# A nanobody against an EthD domain protein, change by change

The target was an EthD domain-containing protein from Sporocadaceae, possibly a single domain of it, and the binder was a nanobody of 114 residues.

Target sequence: MAPVILNVAYPSGSDFNVEYYTSKHIPLAVEGWKAITSGLKDWKLYTPLGDNSPYAAVLEVTFESMEALVSVQTKAPAELQTKLKEDLVNYSTKPPSMWVSELKASL

Starting nanobody: QVQLVESGGGLVQAEGSLRLSCLVSGDTFPFSVLGWYRQAPGKQREFVARIDYKGDTEYADSVRGRFTISKDNSKKTLYLQMGSLQPEDTAVYYCRLDFFLDYWGQGTQVTVSS

The two are predicted to dock like this:
Amino acid sequence: MAPVILNVAYPSGSDFNVEYYTSKHIPLAVEGWKAITSGLKDWKLYTPLGDNSPYAAVLEVTFESMEALVSVQTKAPAELQTKLKEDLVNYSTKPPSMWVSELKASL
Amino acid sequence: QVQLVESGGGLVQAEGSLRLSCLVSGDTFPFSVLGWYRQAPGKQREFVARIDYKGDTEYADSVRGRFTISKDNSKKTLYLQMGSLQPEDTAVYYCRLDFFLDYWGQGTQVTVSS
Repeated sequence: MAPVILNVAYPSGSDFNVEYYTSKHIPLAVEGWKAITSGLKDWKLYTPLGDNSPYAAVLEVTFESMEALVSVQTKAPAELQTKLKEDLVNYSTKPPSMWVSELKASL
Repeated sequence: QVQLVESGGGLVQAEGSLRLSCLVSGDTFPFSVLGWYRQAPGKQREFVARIDYKGDTEYADSVRGRFTISKDNSKKTLYLQMGSLQPEDTAVYYCRLDFFLDYWGQGTQVTVSS
């Protein structure tokens, strides 16, 4: 199975809180997801260098397979799912766009 | 952002059939858990059926054998085929997409007369 990337992009104008996201939200998600699967490989958060980006931040989460990605959705305890969903208001005034990508080529 | 629009609700006589559709905007449809829920007047919203990304289905006991959930990834459309309808099936039916966040439609009314 090829690696997949969950892309999570927060639109510009969302008052996106990078420090909260990286110090509180992401650790909450990663700790919980690592208890479910060994297939979470890394994450990277990007913010724009210029003023005209449609996004304030873009997160890439690499899973070793689509199965691993789906498992963190389907096997997570209800309390964790609720905490993650409700935490949005603490770091963004707008919901993210999401999509899944597959690696097709690399150096 | 993801939007869900239900259609196909209406008035039907007991023992009748009805098919609901839910058109979804957004790119996560094929990877999401999709489902139908319903809420009768004065009652809590209840699970009806769901379908995961592999096409595996689950049904509430009250509808098993009478309702069939399905999807078409190319049309980004979720379906609920409802058969042998009874007055107790009267409710607003909501479609749901779950992909790290919950997305709900506005609902479509189904009324089953005796």

Nothing was measured in the lab: both the structures and the effect of each change were computer predictions. Residues are numbered sequentially along each chain, not by an antibody scheme.

The starting design sat mainly on its CDR3. Binder F99 and F100 lay between the target's strand residues L6 and M98 and its helix around L69, with F100 also reaching target W33, V72 and Q73 and making a backbone hydrogen bond to Q73. Binder L101 leaned on target K85, P96 and M98. Binder D98 and D102 formed salt bridges with that lysine, although the binder's positive R96 lay close by.

From CDR1, T28 touched target M98, and F31 covered target M66 and V100. From CDR2, Y53 and K54 made polar contacts with target E67, and Y53 also rested on target V70. Each round changed the best design so far, called the parent sequence.

## 1. V33A/F100L

The V33A/F100L variant was a weaker predicted binder than the parent sequence. Binder V33 had only grazed target T74, whereas F100 had sat in the hydrophobic pocket around target L6, W33 and V72. Both side chains shrank, which may have loosened the fit, but the variant could not be placed reliably and neither change could be blamed alone.

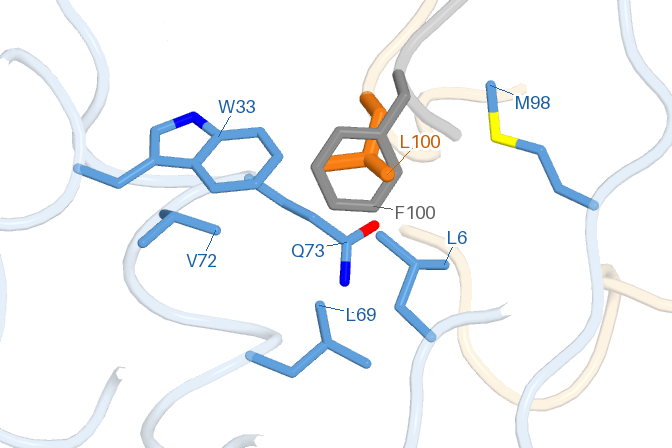
F100L among target L6, W33, V72 and Q73, with the old side chain gray, the new one orange and target residues blue. Only one of the repeated predictions is pictured each time, with dashes for its possible hydrogen bonds; some don't hold up in repeat predictions, and the text doesn't count them.

## 2. F31Y/F99L

With F31Y/F99L, modelled binding came out far weaker than for the parent sequence. Binder F31 had lain against target M66 and V100, and F99 against target L6, L69, M98 and V100. No dependable arrangement emerged. A hydroxyl is costly to bury on such nonpolar surfaces, and leucine covers less than a phenyl ring, so either change could have hurt.

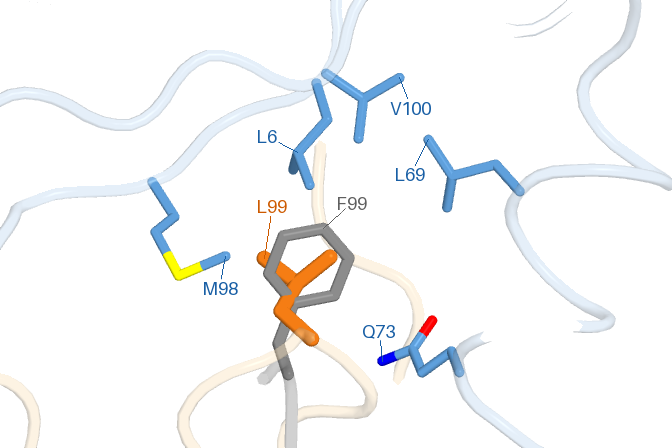
F99L beside target L6, L69, M98 and V100.

## 3. F31P/D98T

Basically, F31P/D98T pushed predicted binding downward. Proline removed the ring that had covered target M66 and V100 and restricted the CDR1 backbone, while threonine removed a charge that had paired with target K85. Both were plausible costs, though the complex was too uncertain to show what took their place. The starting design remained the parent sequence.

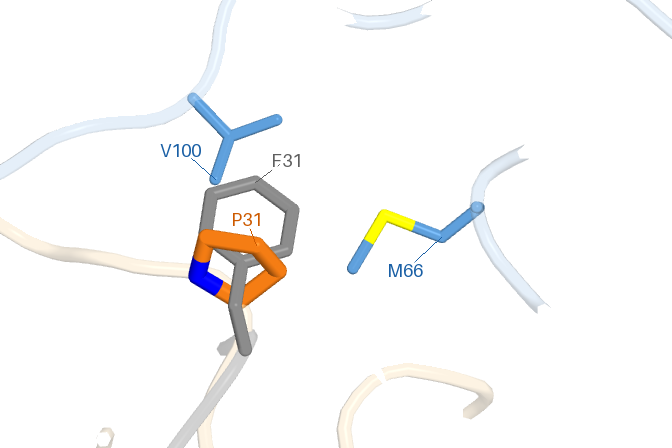
F31P near target M66 and V100.

## 4. F100L/L101F

Computed binding by the F100L/L101F variant surpassed that of the parent sequence, and both changes were carried forward. Binder L100 still met target L6, W33, Q73 and M98 and kept the backbone hydrogen bond, while letting go of L69 and V72. Binder F101 stayed on target P96 and M98 and traded K85 for V8, a more natural neighbour for a phenyl ring.

The surroundings adjusted too. Binder D98 gained a backbone hydrogen bond to target Q73, F31 moved from target V100 to V70, Y53 moved from target V70 to T74, and T28 eased away from target M98. Shifting the ring one position along may have seated the loop better, but the gain belonged to the pair.

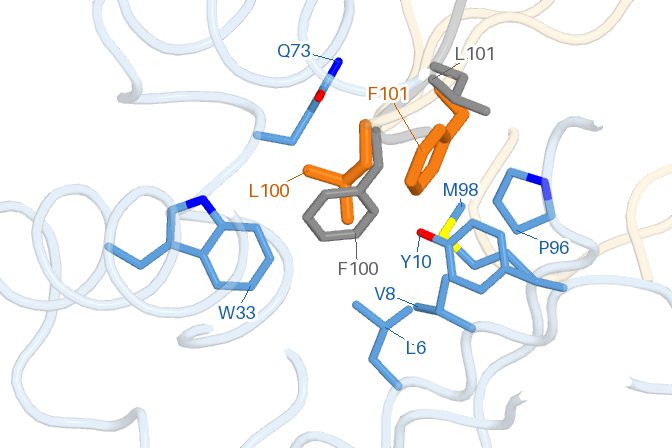
F100L and L101F with target L6, V8, W33, Q73, P96 and M98.

## 5. F99N/L100I

The predicted consequence of F99N/L100I was greatly weakened binding. Binder F99 had rested against target Q73 and M98, next to L100 in the pocket, and the variant found no convincing seat. Asparagine offers little hydrophobic surface, and isoleucine branches closer to the backbone than leucine, so lost coverage, altered shape or both may have mattered.

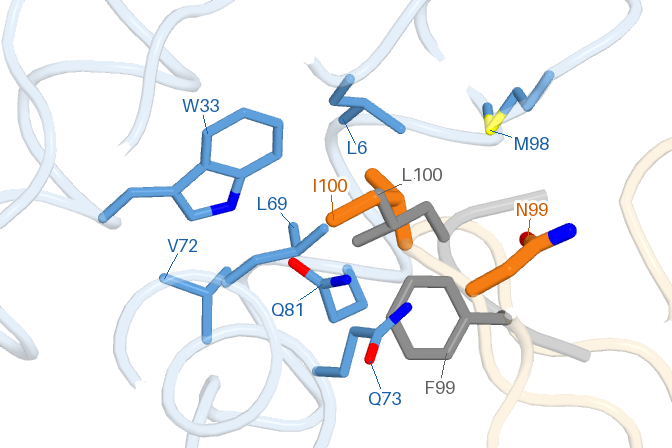
F99N and L100I with target L6, W33, L69, Q73 and M98.

## 6. V33T/Y53N

In the V33T/Y53N variant, the modelled bond with the target was stronger than in the parent sequence, and both changes were kept. Binder V33 had had no consistent partner, while T33 just brushed target Q73. Binder Y53 had pressed on target T74, which N53 only skimmed. Meanwhile, binder L100 picked up target V72, and D102 settled against target K85. Small polar side chains may have suited this polar rim, although their own faint contacts explained little.

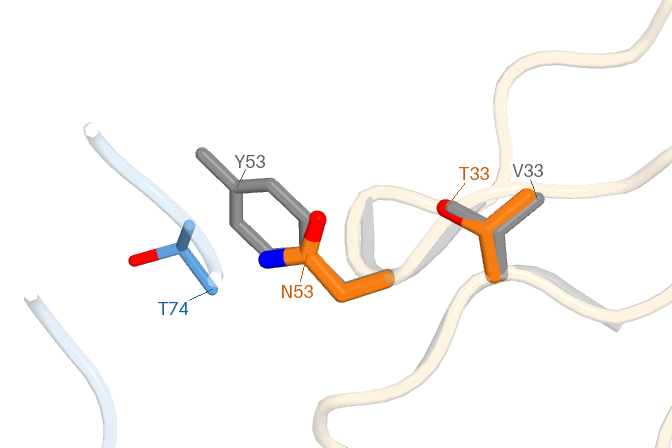
V33T and Y53N with target T74.

## 7. T28Y/L100Y

The T28Y/L100Y variant was predicted to be a far weaker binder than the parent sequence. Binder T28 had been marginal, at the edge of target M98, whereas L100 had been enclosed by target L6, V72, Q73 and M98. Forcing a larger, hydroxyl-bearing ring into that pocket seemed the likelier problem, but there was no trustworthy structure and T28Y was not tested separately.

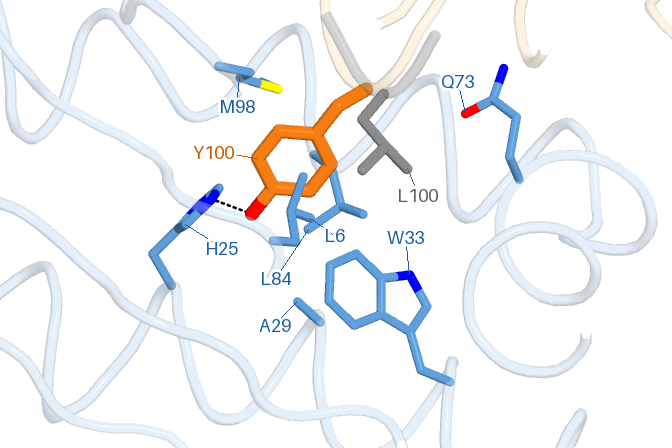
L100Y among target L6, H25, A29, W33, Q73 and L84.

## 8. T33A

With T33A, computed binding came out weaker than for the parent sequence. Alanine, like threonine, scarcely reached target Q73, and the differences appeared in CDR3. Binder F101 left target V8 for L88 and P95, and binder F99 and Y103 both lost their packing against target M98. Threonine may therefore have helped indirectly, by supporting the position of that loop, and it stayed.

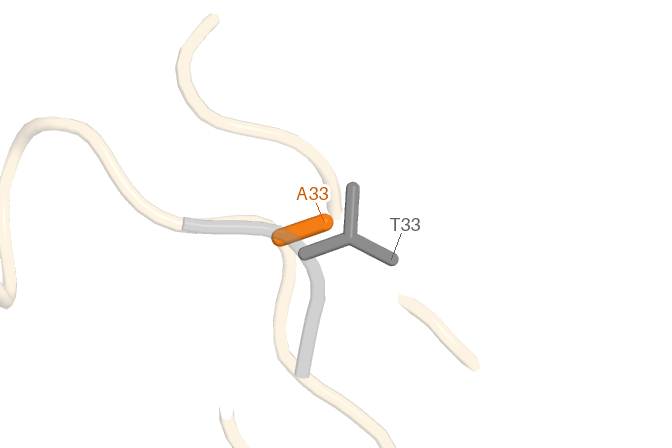
T33A, with no target residue near enough to be drawn.

## 9. F31G/F101Y

F31G/F101Y drove predicted binding sharply downward. Glycine gave up the hold of binder F31 on target M66 and V70, leaving only glancing contact with V70 and Q73. Binder Y101 lost target V8 and lay among K85, L88, P95, P96 and M98. The whole nanobody shifted, and its F99 came off target M98. The tyrosine's new neighbours evidently did not compensate, though either change might have caused the slip.

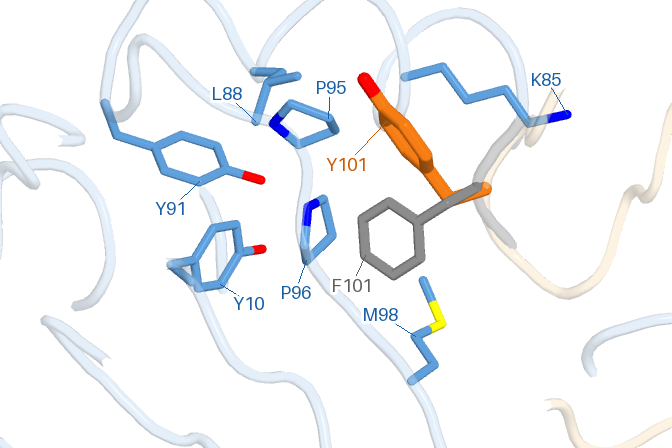
F101Y with target K85, L88, P95, P96 and M98.

## 10. D98L/F99S

Modelled binding by the D98L/F99S variant trailed far behind that of the parent sequence. Leucine could not replace the salt bridge from binder D98 to target K85, and serine was too small to cover target V70, Q73 and M98 as F99 had. Charge pairing and hydrophobic cover were thus removed together, and no clear binding mode remained.

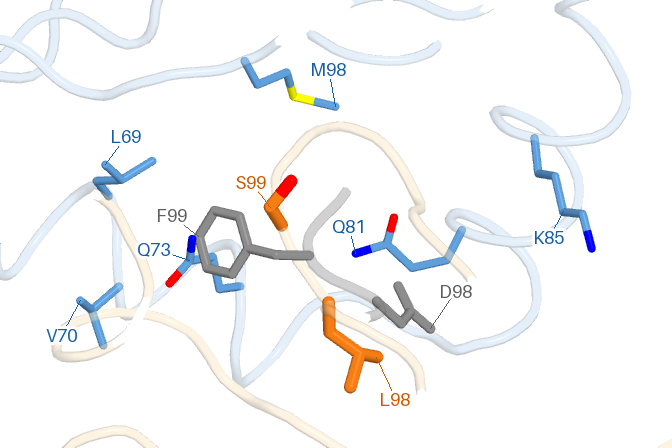
D98L and F99S with target V70, Q73, K85 and M98.

## 11. N53Y

The consequence of N53Y was weakened binding in the prediction. Restoring the binder's tyrosine restored its packing against target T74, so closer contact did not mean a better design. This isolated part of round 6: alongside binder T33, asparagine was preferred at position 53. The contacts did not reveal why.

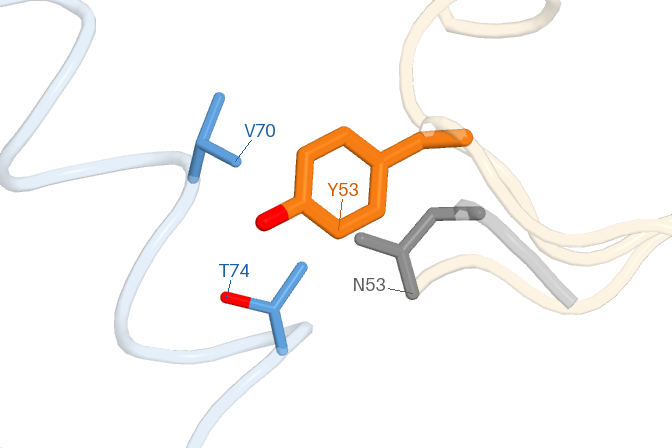
N53Y beside target V70 and T74.

## 12. D98Y/F99H

In the D98Y/F99H variant, the predicted hold on the target was far weaker than in the parent sequence. Tyrosine had no negative charge for target K85, and histidine put a more polar ring where binder F99 had met target V70, Q73 and M98. The placement was again unreliable. Rings alone apparently could not stand in for this acidic and hydrophobic pair.

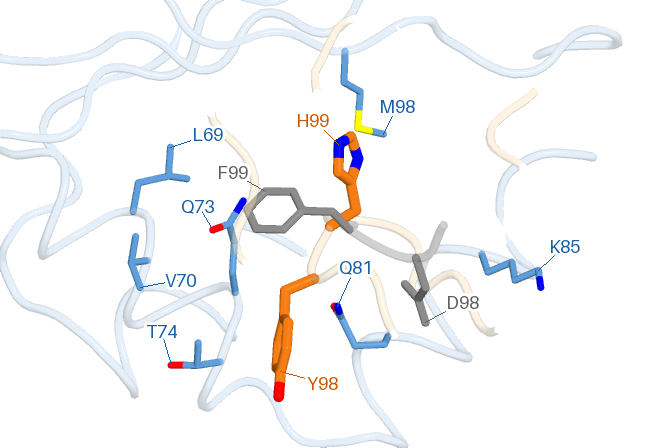
D98Y and F99H with target V70, Q73, K85 and M98.

## 13. Y103F

The Y103F variant was a far stronger predicted binder than the parent sequence, and it took over that role. Binder Y103 had touched target M98 and hydrogen-bonded to the backbone of target P96. Phenylalanine kept the M98 contact and gave up the hydrogen bond. Binder L100 lost contact with target M98, but binder V2, in the framework, gained a backbone-to-backbone hydrogen bond with that strand residue.

Removing the hydroxyl may have let the nanobody's N-terminus settle against the strand. A side-chain hydrogen bond can be worth losing if it holds the partners in a poorer arrangement.

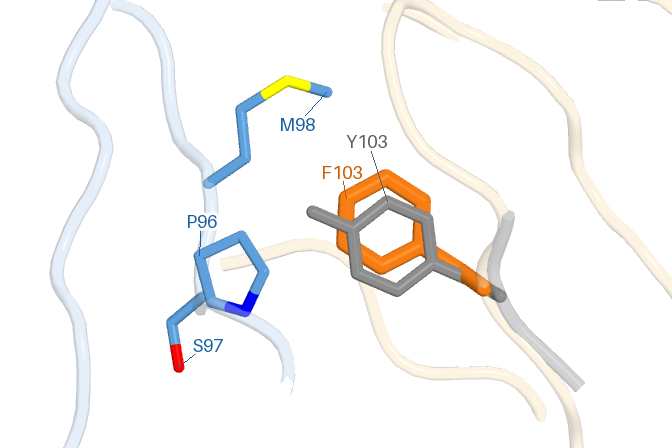
Y103F beside target P96, S97 and M98.

## 14. D27E/L100S

With D27E/L100S, expected binding came out far weaker than for the parent sequence. Binder D27 had hardly reached target M66, and glutamate preserved its charge. Serine, however, removed the hydrocarbon that binder L100 had placed among target L6, W33, V72 and Q73. An underfilled pocket was the natural suspect, although this double change gave no firm structure to check.

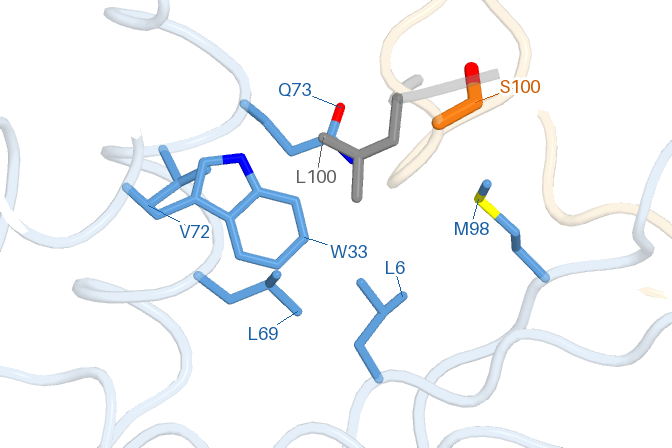
L100S among target L6, W33, V72 and Q73.

## 15. F101R/F103Y

Basically, F101R/F103Y sent computed binding steeply downward. Arginine brought a positive charge where binder F101 had lain on target V8 and P96, not far from target K85, and the variant could not be positioned with confidence. That chemistry looked unfavourable, but F103Y also undid the large gain of round 13, so the arginine's own cost was unknown.

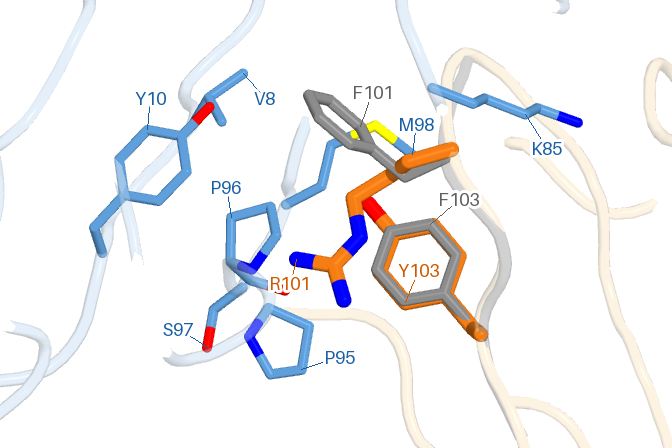
F101R and F103Y, laid onto the parent sequence's pose, with target V8, K85, P96 and M98.

## 16. L100F/F103Y

Predicted binding by the L100F/F103Y variant fell far short of that of the parent sequence. Binder F100 added target L69 and M98 to the leucine's contacts, while Y103 exchanged packing on target M98 for the hydrogen bond to the P96 backbone. Binder V2 lost its backbone bond, F101 swapped target V8 for L88, F31 left target V70 while gaining a backbone bond to Q73, and F99 reached target L6.

The fuller pocket did not rescue the design. The returning hydroxyl could have accounted for the loss, so this did not establish that leucine was better than phenylalanine at binder position 100.

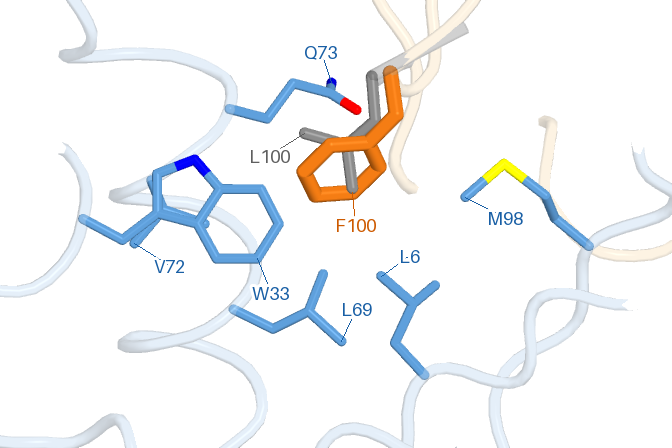
L100F among target L6, W33, L69, V72, Q73 and M98.

## 17. D98L

The modelled consequence of D98L was severely weakened binding, and the parent sequence stood. Binder D98 had made a salt bridge with target K85 and a backbone hydrogen bond to target Q73, and with leucine no credible complex formed. Since leucine can still make backbone bonds, the missing carboxylate was the likelier cause, perhaps aggravated by binder R96 sitting near the lysine. That reading also fitted the losses with threonine and tyrosine here, though those had come with other changes.

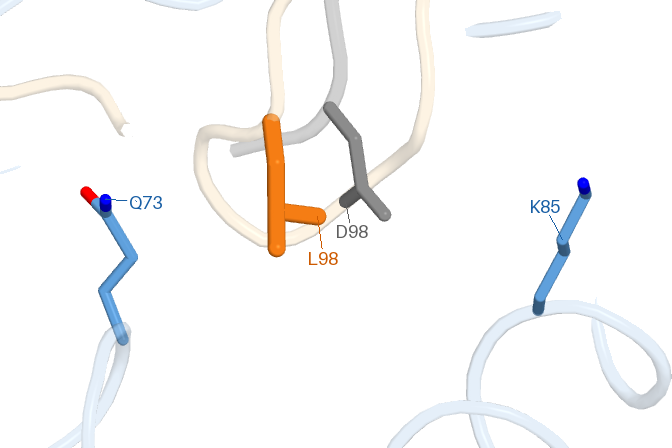
D98L with target Q73 and K85.

## The final design and what the target wants

The best design was that of round 13, carrying V33T/Y53N/F100L/L101F/Y103F. It was predicted to bind far better than the start, with a confidently modelled interface.

Final nanobody: QVQLVESGGGLVQAEGSLRLSCLVSGDTFPFSTLGWYRQAPGKQREFVARIDNKGDTEYADSVRGRFTISKDNSKKTLYLQMGSLQPEDTAVYYCRLDFLFDFWGQGTQVTVSS

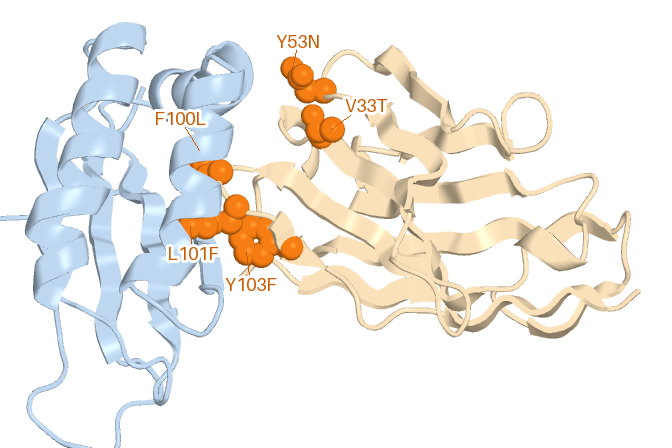
The whole final complex, with the target pale blue, the binder pale orange and the side chains that differ from the start as orange spheres.

The predictions favoured a hydrophobic CDR3 spanning the target's strands and adjoining helices. Binder F99 covered target L69, Q73 and M98, L100 occupied the pocket at target L6, W33 and V72, F101 lay on target V8 and P96, and F103 lay on target M98. The clearest preference among these was for a ring without a hydroxyl at 103, since the others were only changed in pairs.

Around that core, they favoured aspartate at binder 98 facing target K85, which the unvaried binder D102 also engaged. Binder F31 covered target M66 and V70, and binder Q1 and V2 hydrogen-bonded to target S97 and M98, respectively. At the binder's rim, modest polar residues did well: threonine over alanine at 33, and asparagine over tyrosine at 53.

The predictions argued most directly against removing the binder's charge at 98 or restoring its hydroxyl at 103. With less certainty about individual blame, they also disfavoured polar or charged side chains at binder positions 99 to 101 and replacements for F31.